# Fitting a nanobody to a DjlA N-terminal domain-containing protein

Our target is a co-chaperone DjlA N-terminal domain-containing protein from Cyanophyceae, possibly just one domain of it.

Here is the target sequence: MLLFEKAKELLHYSENEQAQDEAIIDLLYLVMLSDKAIKLSEQDFVTDYVSSLDLPSKHSWEFYINAALPKVRTALQSQEKTEALLLDISDRLKHHNLRNLALEVVQELIQVDSTIAVEESALVEKIRQRFGF

Our starting binder is a 118-residue nanobody: QVQLQESGGGLVQPGGSLRLSCAASGSSLILFKMGWYRQVPGKERELVATITVNGRTKFADSARGRFTISRGNAKNTVYLQMNNLKPEDTAVYYCWSFGGSRADRETWGQGTQVTVSS

Predicted complex (target, then binder):
């Protein structure tokens, strides 16, 4: 605990910032996998997003993606599990400006190949409602 | 490829304020870490401020407390608000972007001159 908190101070990366980054990554994967098709353009988009975060050197984009994927696949097994993950994501993204940013990123993701699946549109509307937009 | 164009530079008295804008074209800024650097003739460019894709900011010690950085993703623009300007803030200010894993791709604007003179 104490050494981990000292390391975060030295890197200027808090537990809240890590939880927020993980929440947006969970959100992007939830949207990307919601139509059960894996599109290369969407994967490239998410990879670019994660690579543009200002992460501490001991954390890699692979670390966050590998943590998100099984969680998201489990959540997509039912509408109830999807809703539970969305509530958890919204609890990690409490700040209005961060919610707005996350929604902007999600909206850009669903448009990356000029084709928007019905599942993606429905999920984006749920996200808007959960975030208070 | 993203192209960056700065504006808002000029001559200002010590203690004054300026707001620099960096308009992007050719690509959306939503996936880019953005920032401002400055350069005094004969010296290397130095970091002034950065803002991540998630809106987290970092500042050089010389700028902390006087400058703010923000992004207007809907306007595809990044801003640097500079308050309480000092003669040592005189420099050419460059907008900078850095894009993702494909990116070791830095992009620089053309620069805008800021002159703080009594």

The site is mostly helical. Hydrophobic target residues such as F45, Y49, L101 and V105 lie among the acids E17, D21, D48, E104 and E108, with D54 in a loop. We number each chain sequentially, without an antibody numbering scheme.

Every structure and binding outcome here comes from computation, and none is measured. Each candidate is built on the current lead, our best design so far, and compared with it.

## 1. T52Q/D104S

The predicted verdict on T52Q/D104S is improved binding. In the binder's CDR2, T52 simply rests against target D54. The longer glutamine keeps that contact and hydrogen-bonds to D54's backbone, although binder N54 loses its hydrogen bond to target Y49. Position 104, in CDR3, makes no lasting contact either way, but removing an acid may suit this acidic site. We cannot divide the credit, and both swaps go forward.

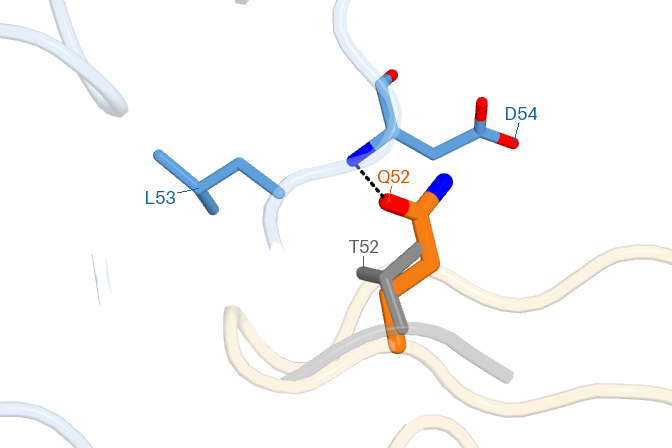
T52Q beside target L53 and D54, with the old side chain gray, the new one orange and target residues blue. Each close-up shows one of several predicted models, with close polar atoms joined by dashes; a bond that most other predictions lack is treated as absent in the text.

## 2. I30K

The I30K variant is predicted to keep its affinity. In CDR1, isoleucine lies against target F45, E104, V105 and E108. Lysine gives up F45 and V105, but forms a salt bridge with E104 and hydrogen-bonds to E108 through its backbone. The binder also shifts: its F32 meets target F45, D48 and Y49, while its L31 leaves F45 and Y49 and its V53 leaves Y49. Gains and losses seem to cancel, so I30 stays.

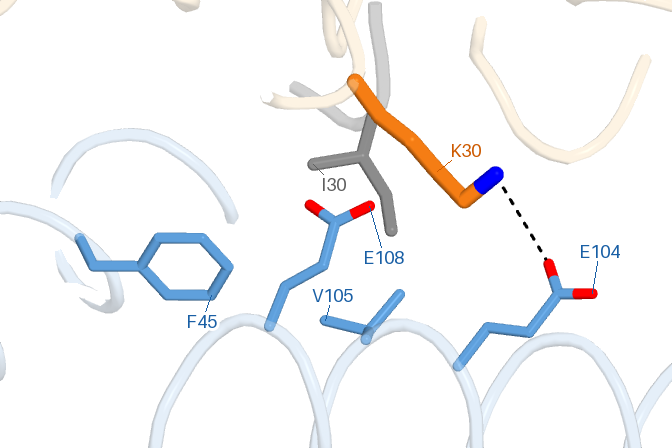
I30K with target F45, E104, V105 and E108.

## 3. K33G

As long as K33G is included, we expect the binder to underperform the current lead. This CDR1 lysine only grazes target D54, and glycine has no lasting contact at all. So light a touch hardly explains the drop. Perhaps a positive charge near D54 helps, or perhaps glycine loosens the loop. We keep K33.

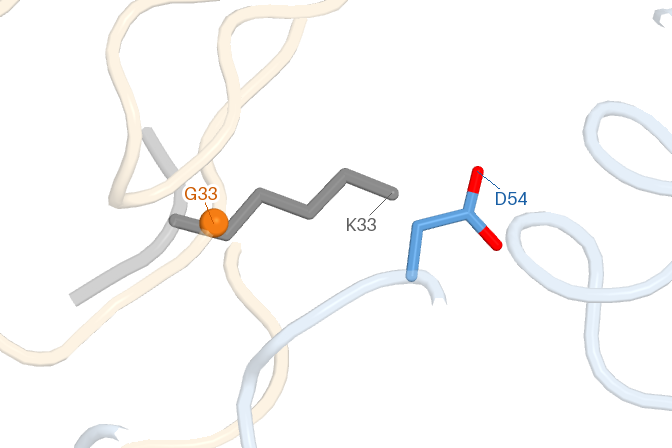
K33G near target D54.

## 4. R56S

With R56S, the binder ranks far below the current lead in predicted binding. This CDR2 arginine lies along target E17 and forms a salt bridge with D21. Serine is short and neutral, and holds neither. The design seems to depend on reaching these acids with a positive charge, and R56 stays.

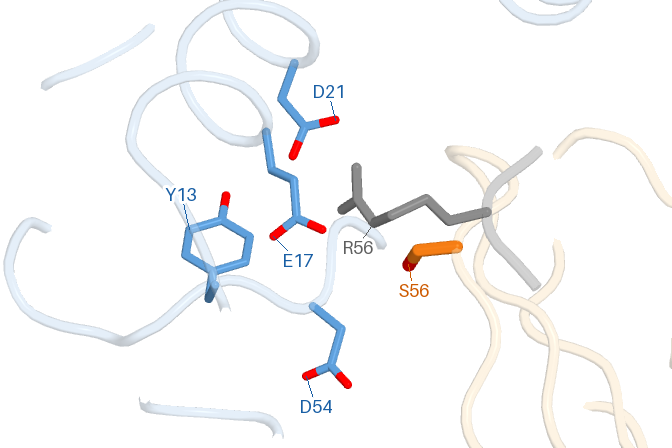
R56S with target Y13, E17, D21 and D54.

## 5. G100N

The computed verdict on G100N is essentially unchanged binding. In CDR3, glycine just brushes target D48 and S52. Asparagine settles against both and hydrogen-bonds to D48. Why no gain? An exposed hydrogen bond may do little more than replace one with water. We keep the glycine.

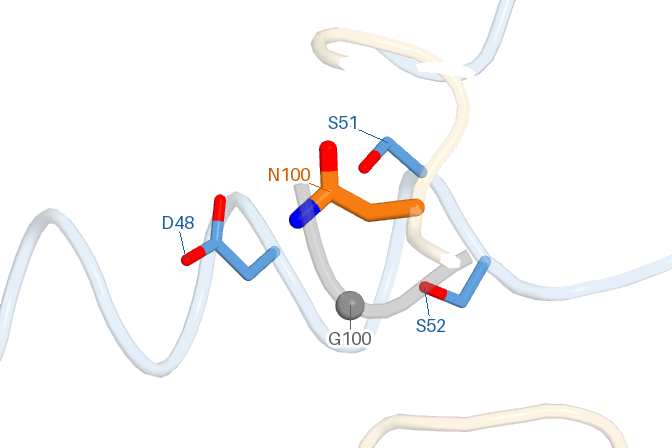
G100N near target D48, S51 and S52, with the old binder overlaid on the new pose.

## 6. R56Q

The R56Q variant loses a great deal of predicted affinity. Glutamine is long enough to keep the contact with target E17, but it cannot reproduce arginine's salt bridge to D21. Put this beside the serine result, and charge looks like the missing ingredient, since touching E17 is not enough. The current lead retains R56.

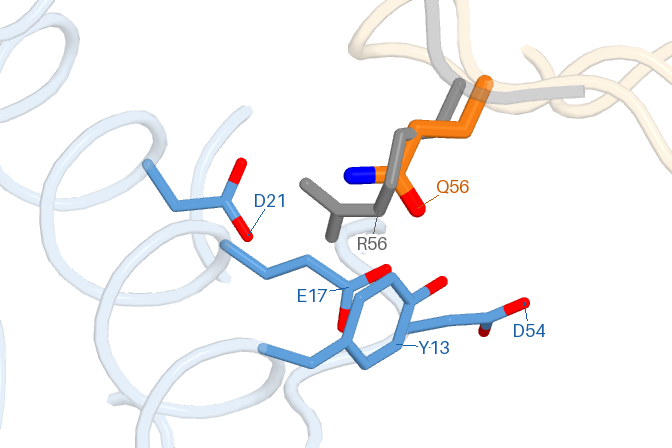
R56Q with target Y13, E17, D21 and D54.

## 7. K33R

With K33R included, the binder is expected to track the current lead closely. Where lysine skims target D54, arginine rests against it and hydrogen-bonds to the backbone of target S52 and L53. Those additions bring no clear benefit. Given the glycine result, a long, positive side chain may be all this position needs. Lysine remains.

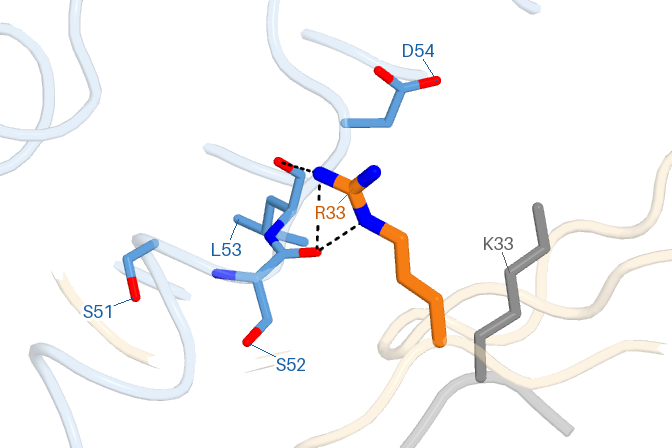
K33R with target S51, S52, L53 and D54.

## 8. L29T

With L29T, the binder likely ranks above the current lead in affinity. The CDR1 leucine has no lasting hold on the target, whereas threonine, small and polar, sits against E108. The pose shifts too, bringing binder F32 onto target F45, D48 and Y49, as binder L31 leaves F45 and Y49 and binder V53 leaves Y49.

We see that same exchange with I30K, without a gain, so the shift alone is probably not the explanation. Threonine's hydroxyl is a plausible partner for E108. We carry L29T forward.

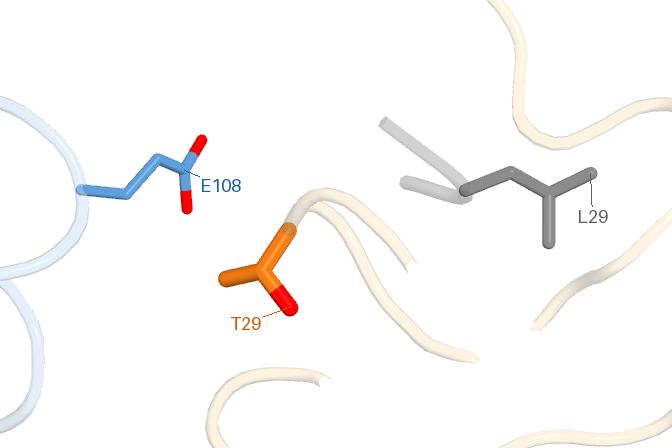
L29T beside target E108, with the old binder overlaid on the new pose.

## 9. G99S

For G99S, the predicted verdict is improved binding. Glycine at this CDR3 position has no regular target partner, and serine only just reaches target D48. The contacts tell us little here. Serine might steady the loop while staying small enough to fit. G99S joins the current lead.

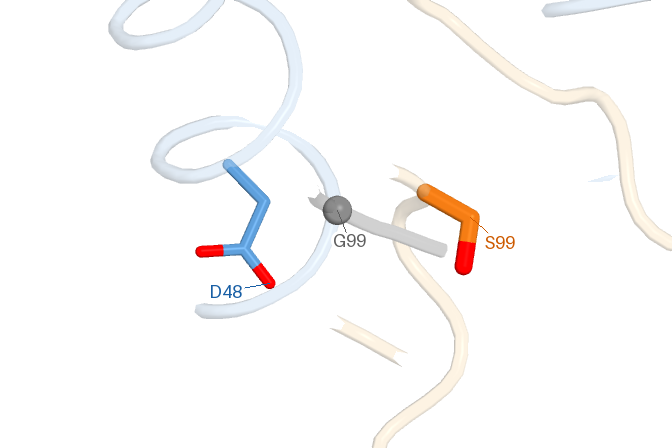
G99S near target D48.

## 10. F32H

The F32H variant suffers a large loss of predicted affinity. In CDR1, phenylalanine nestles against target F45, D48, Y49 and S52. Histidine keeps all but S52, and hydrogen-bonds to D48 and the backbone of Y49. Elsewhere, binder V53 regains target Y49, binder K75 forms a salt bridge with E108, and binder S99 hydrogen-bonds to D48.

But binder T29 and I30 lose their hydrogen bonds to target E108, and I30 leaves V105. Our inference is that this aromatic patch prefers a nonpolar ring, which also helps seat the rest of CDR1. F32 stays.

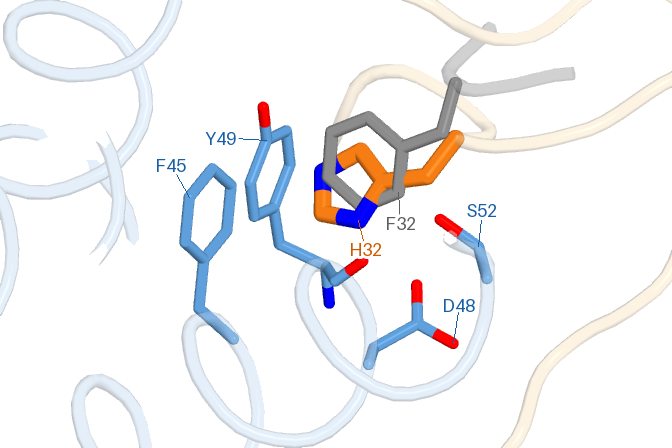
F32H against target F45, D48, Y49 and S52.

## 11. I30V/T50S

With I30V/T50S in place, the binder should track the current lead closely in predicted binding. In CDR1, the shorter valine keeps target E104 and the backbone hydrogen bond to E108, but loses isoleucine's side-chain contact with V105 and E108. At CDR2 position 50, either residue merely grazes target D54. Binder R56 also stops lying along target E17. The trimming appears tolerated, but we adopt neither swap.

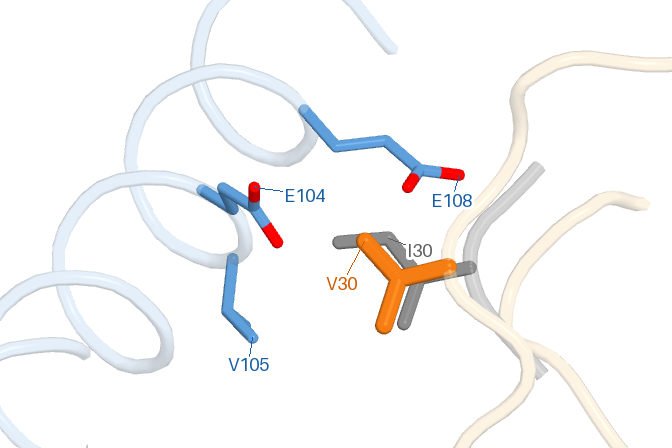
I30V with target E104, V105 and E108.

## 12. T29A/R105F

With T29A/R105F, the binder falls far below the current lead in modelled binding. Alanine lacks the hydroxyl with which T29 hydrogen-bonds to target E108, and binder I30 loses its backbone bond to that acid as well. In CDR3, R105 forms a salt bridge with target D48, while phenylalanine finds no lasting partner. A new backbone hydrogen bond from binder S101 to D48 does not compensate. Either swap, or both, could be responsible, and we keep neither.

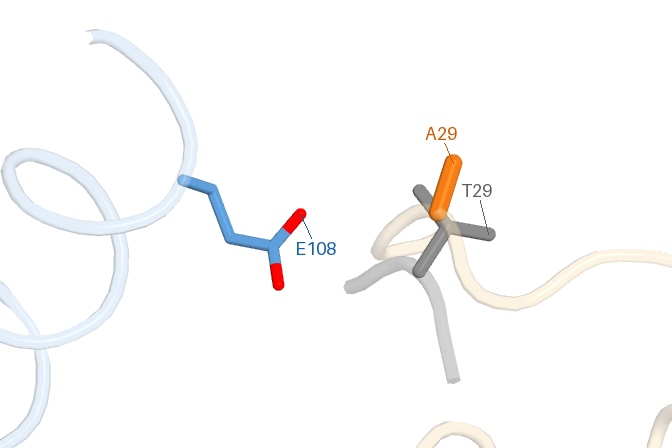
T29A beside target E108.

## 13. R56S/F98L

The computed verdict on R56S/F98L is sharply reduced binding. In the current lead, R56 forms salt bridges with target E17 and D21 and hydrogen-bonds to E17's backbone, while F98, in CDR3, lies against target D48 and S52. This candidate cannot be placed reliably on the target, so we have no new contacts to interpret. R56S alone is already very costly in an earlier lead, which leaves the effect of F98L unknown. Both swaps are dropped.

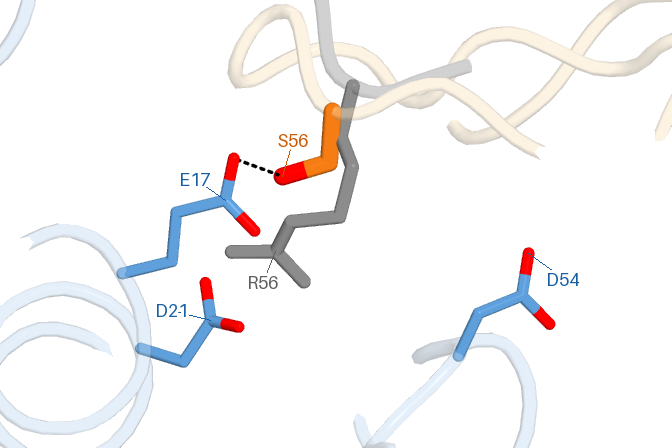
R56S with target E17, D21 and D54.

## 14. N54K

The N54K variant gains predicted affinity. In CDR2, asparagine is only fleetingly in touch with target D21, L98 and L101. Lysine lays its hydrocarbon stem against I24, L98 and L101, and its charged tip forms a salt bridge with D21. That combination seems well matched to a hydrophobic patch with an acid at its edge.

Nearby, binder Q52 trades its hydrogen bond to the target D54 backbone for one to target S52, and binder K33 loses its bond to the S52 backbone. We carry N54K forward.

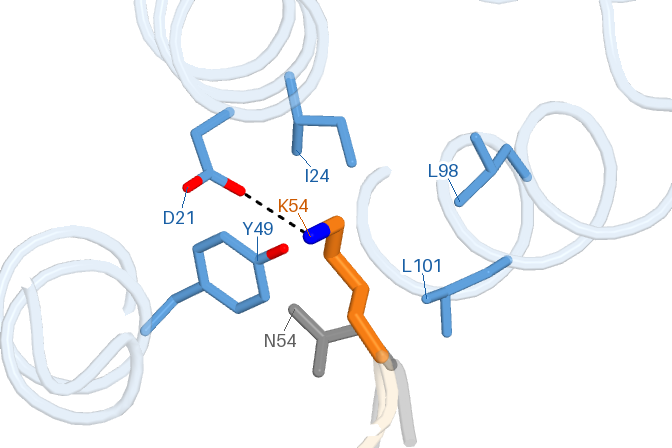
N54K among target D21, I24, Y49, L98 and L101.

## 15. S99H

As long as S99H is included, the binder is predicted to underperform the current lead. Serine's faint contact with target D48 disappears, and over in CDR2, binder K54 loses target I24. The direct contacts explain little, but a bulky ring may disturb CDR3 and the way the binder sits. Of glycine, serine and histidine, serine fares best here, and it stays.

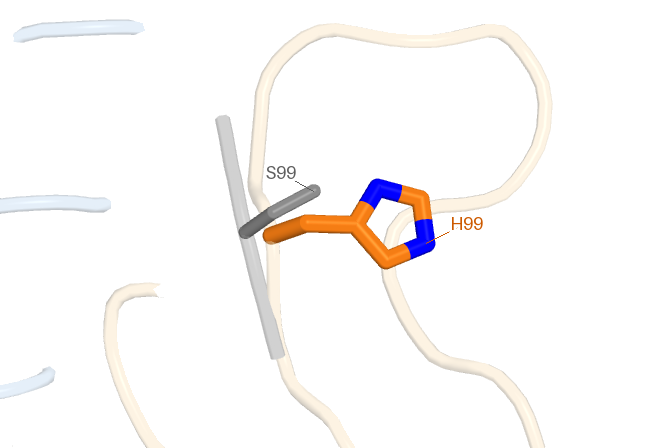
S99H, with no target residue close enough to be drawn.

## 16. R102E

With R102E, the binder likely ranks alongside the current lead in affinity. This CDR3 arginine forms a salt bridge with target D48 in the starting design, but by now it only brushes S41. Glutamate makes no lasting contact. Reversing the charge is probably tolerated because the position has moved to the fringe of the interface. We leave R102 in place.

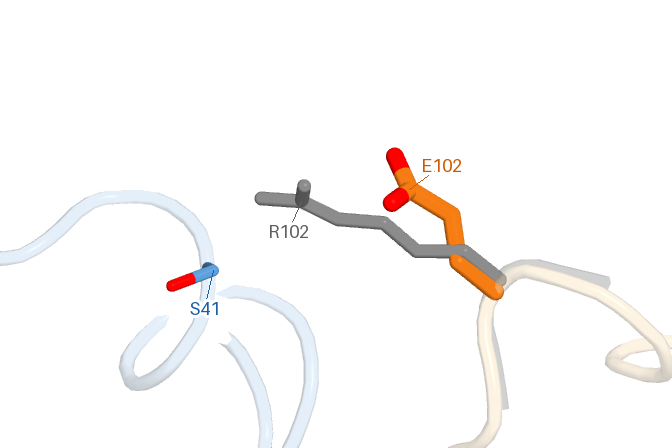
R102E near target S41.

## 17. T50N

The predicted verdict on T50N is little change in binding. Threonine and asparagine both just skim target D54, as serine does in the I30V/T50S candidate. This CDR2 position seems indifferent among small polar side chains, and T50 remains.

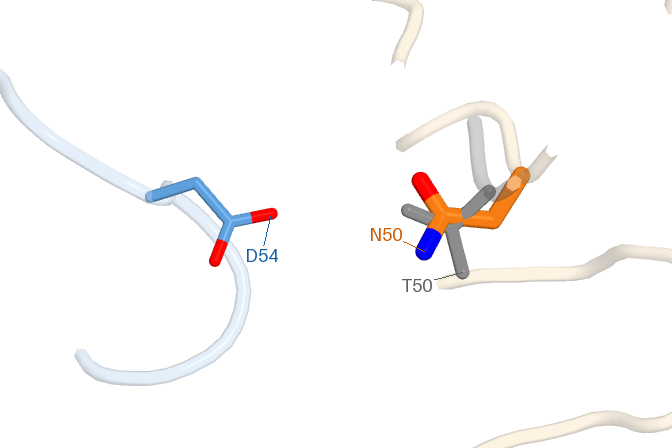
T50N near target D54.

## What this target wants from a binder

The best design comes from candidate 14 and carries L29T/T52Q/N54K/G99S/D104S. Its predicted binding is far better than the starting design's, and its interface is modelled with confidence.

Here is its sequence: QVQLQESGGGLVQPGGSLRLSCAASGSSTILFKMGWYRQVPGKERELVATIQVKGRTKFADSARGRFTISRGNAKNTVYLQMNNLKPEDTAVYYCWSFSGSRASRETWGQGTQVTVSS

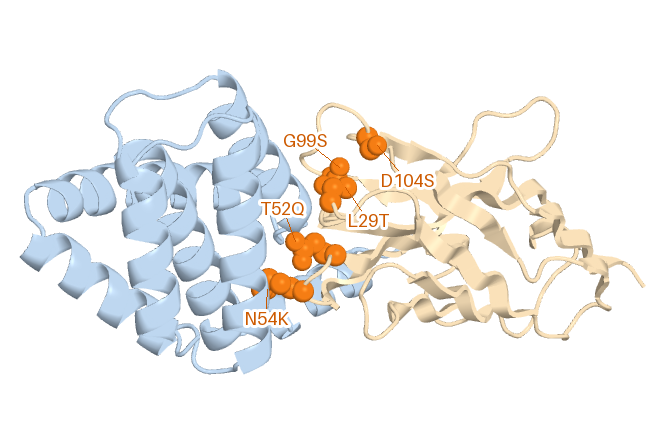
The final complex, with the target pale blue, the binder pale orange and side chains that differ from the start as orange spheres.

First, the predictions favor long, positive side chains that reach the target's acids. In the final binder, R56 pairs with target E17, K54 with D21, K33 with D54, and R105 with D48. The evidence is strongest for R56, while R105 is never tested alone. Position 33 accepts lysine or arginine, and the stem of K54 also covers target I24, L98 and L101.

Second, they favor a nonpolar aromatic ring at binder position 32, against target F45 and Y49. Binder I30 adds contact with target E104, V105 and E108, though this position is more forgiving. Binder V53 meets target L101, and binder F98 lies against target D48 and S52.

Third, they favor well-placed neutral polar residues on the binder: threonine at 29 to hydrogen-bond with target E108, a small serine at 99, and glutamine at 52, facing target S52, whose benefit is seen only together with D104S.

The predictions argue against neutral replacements for the binder's R56, glycine at 33, histidine at 32 or 99, and the T29A/R105F pair. They show little to gain from the swaps tried at binder positions 50, 100 and 102. Extra hydrogen bonds alone are not reliably rewarded, so judge each swap by what happens across the whole interface.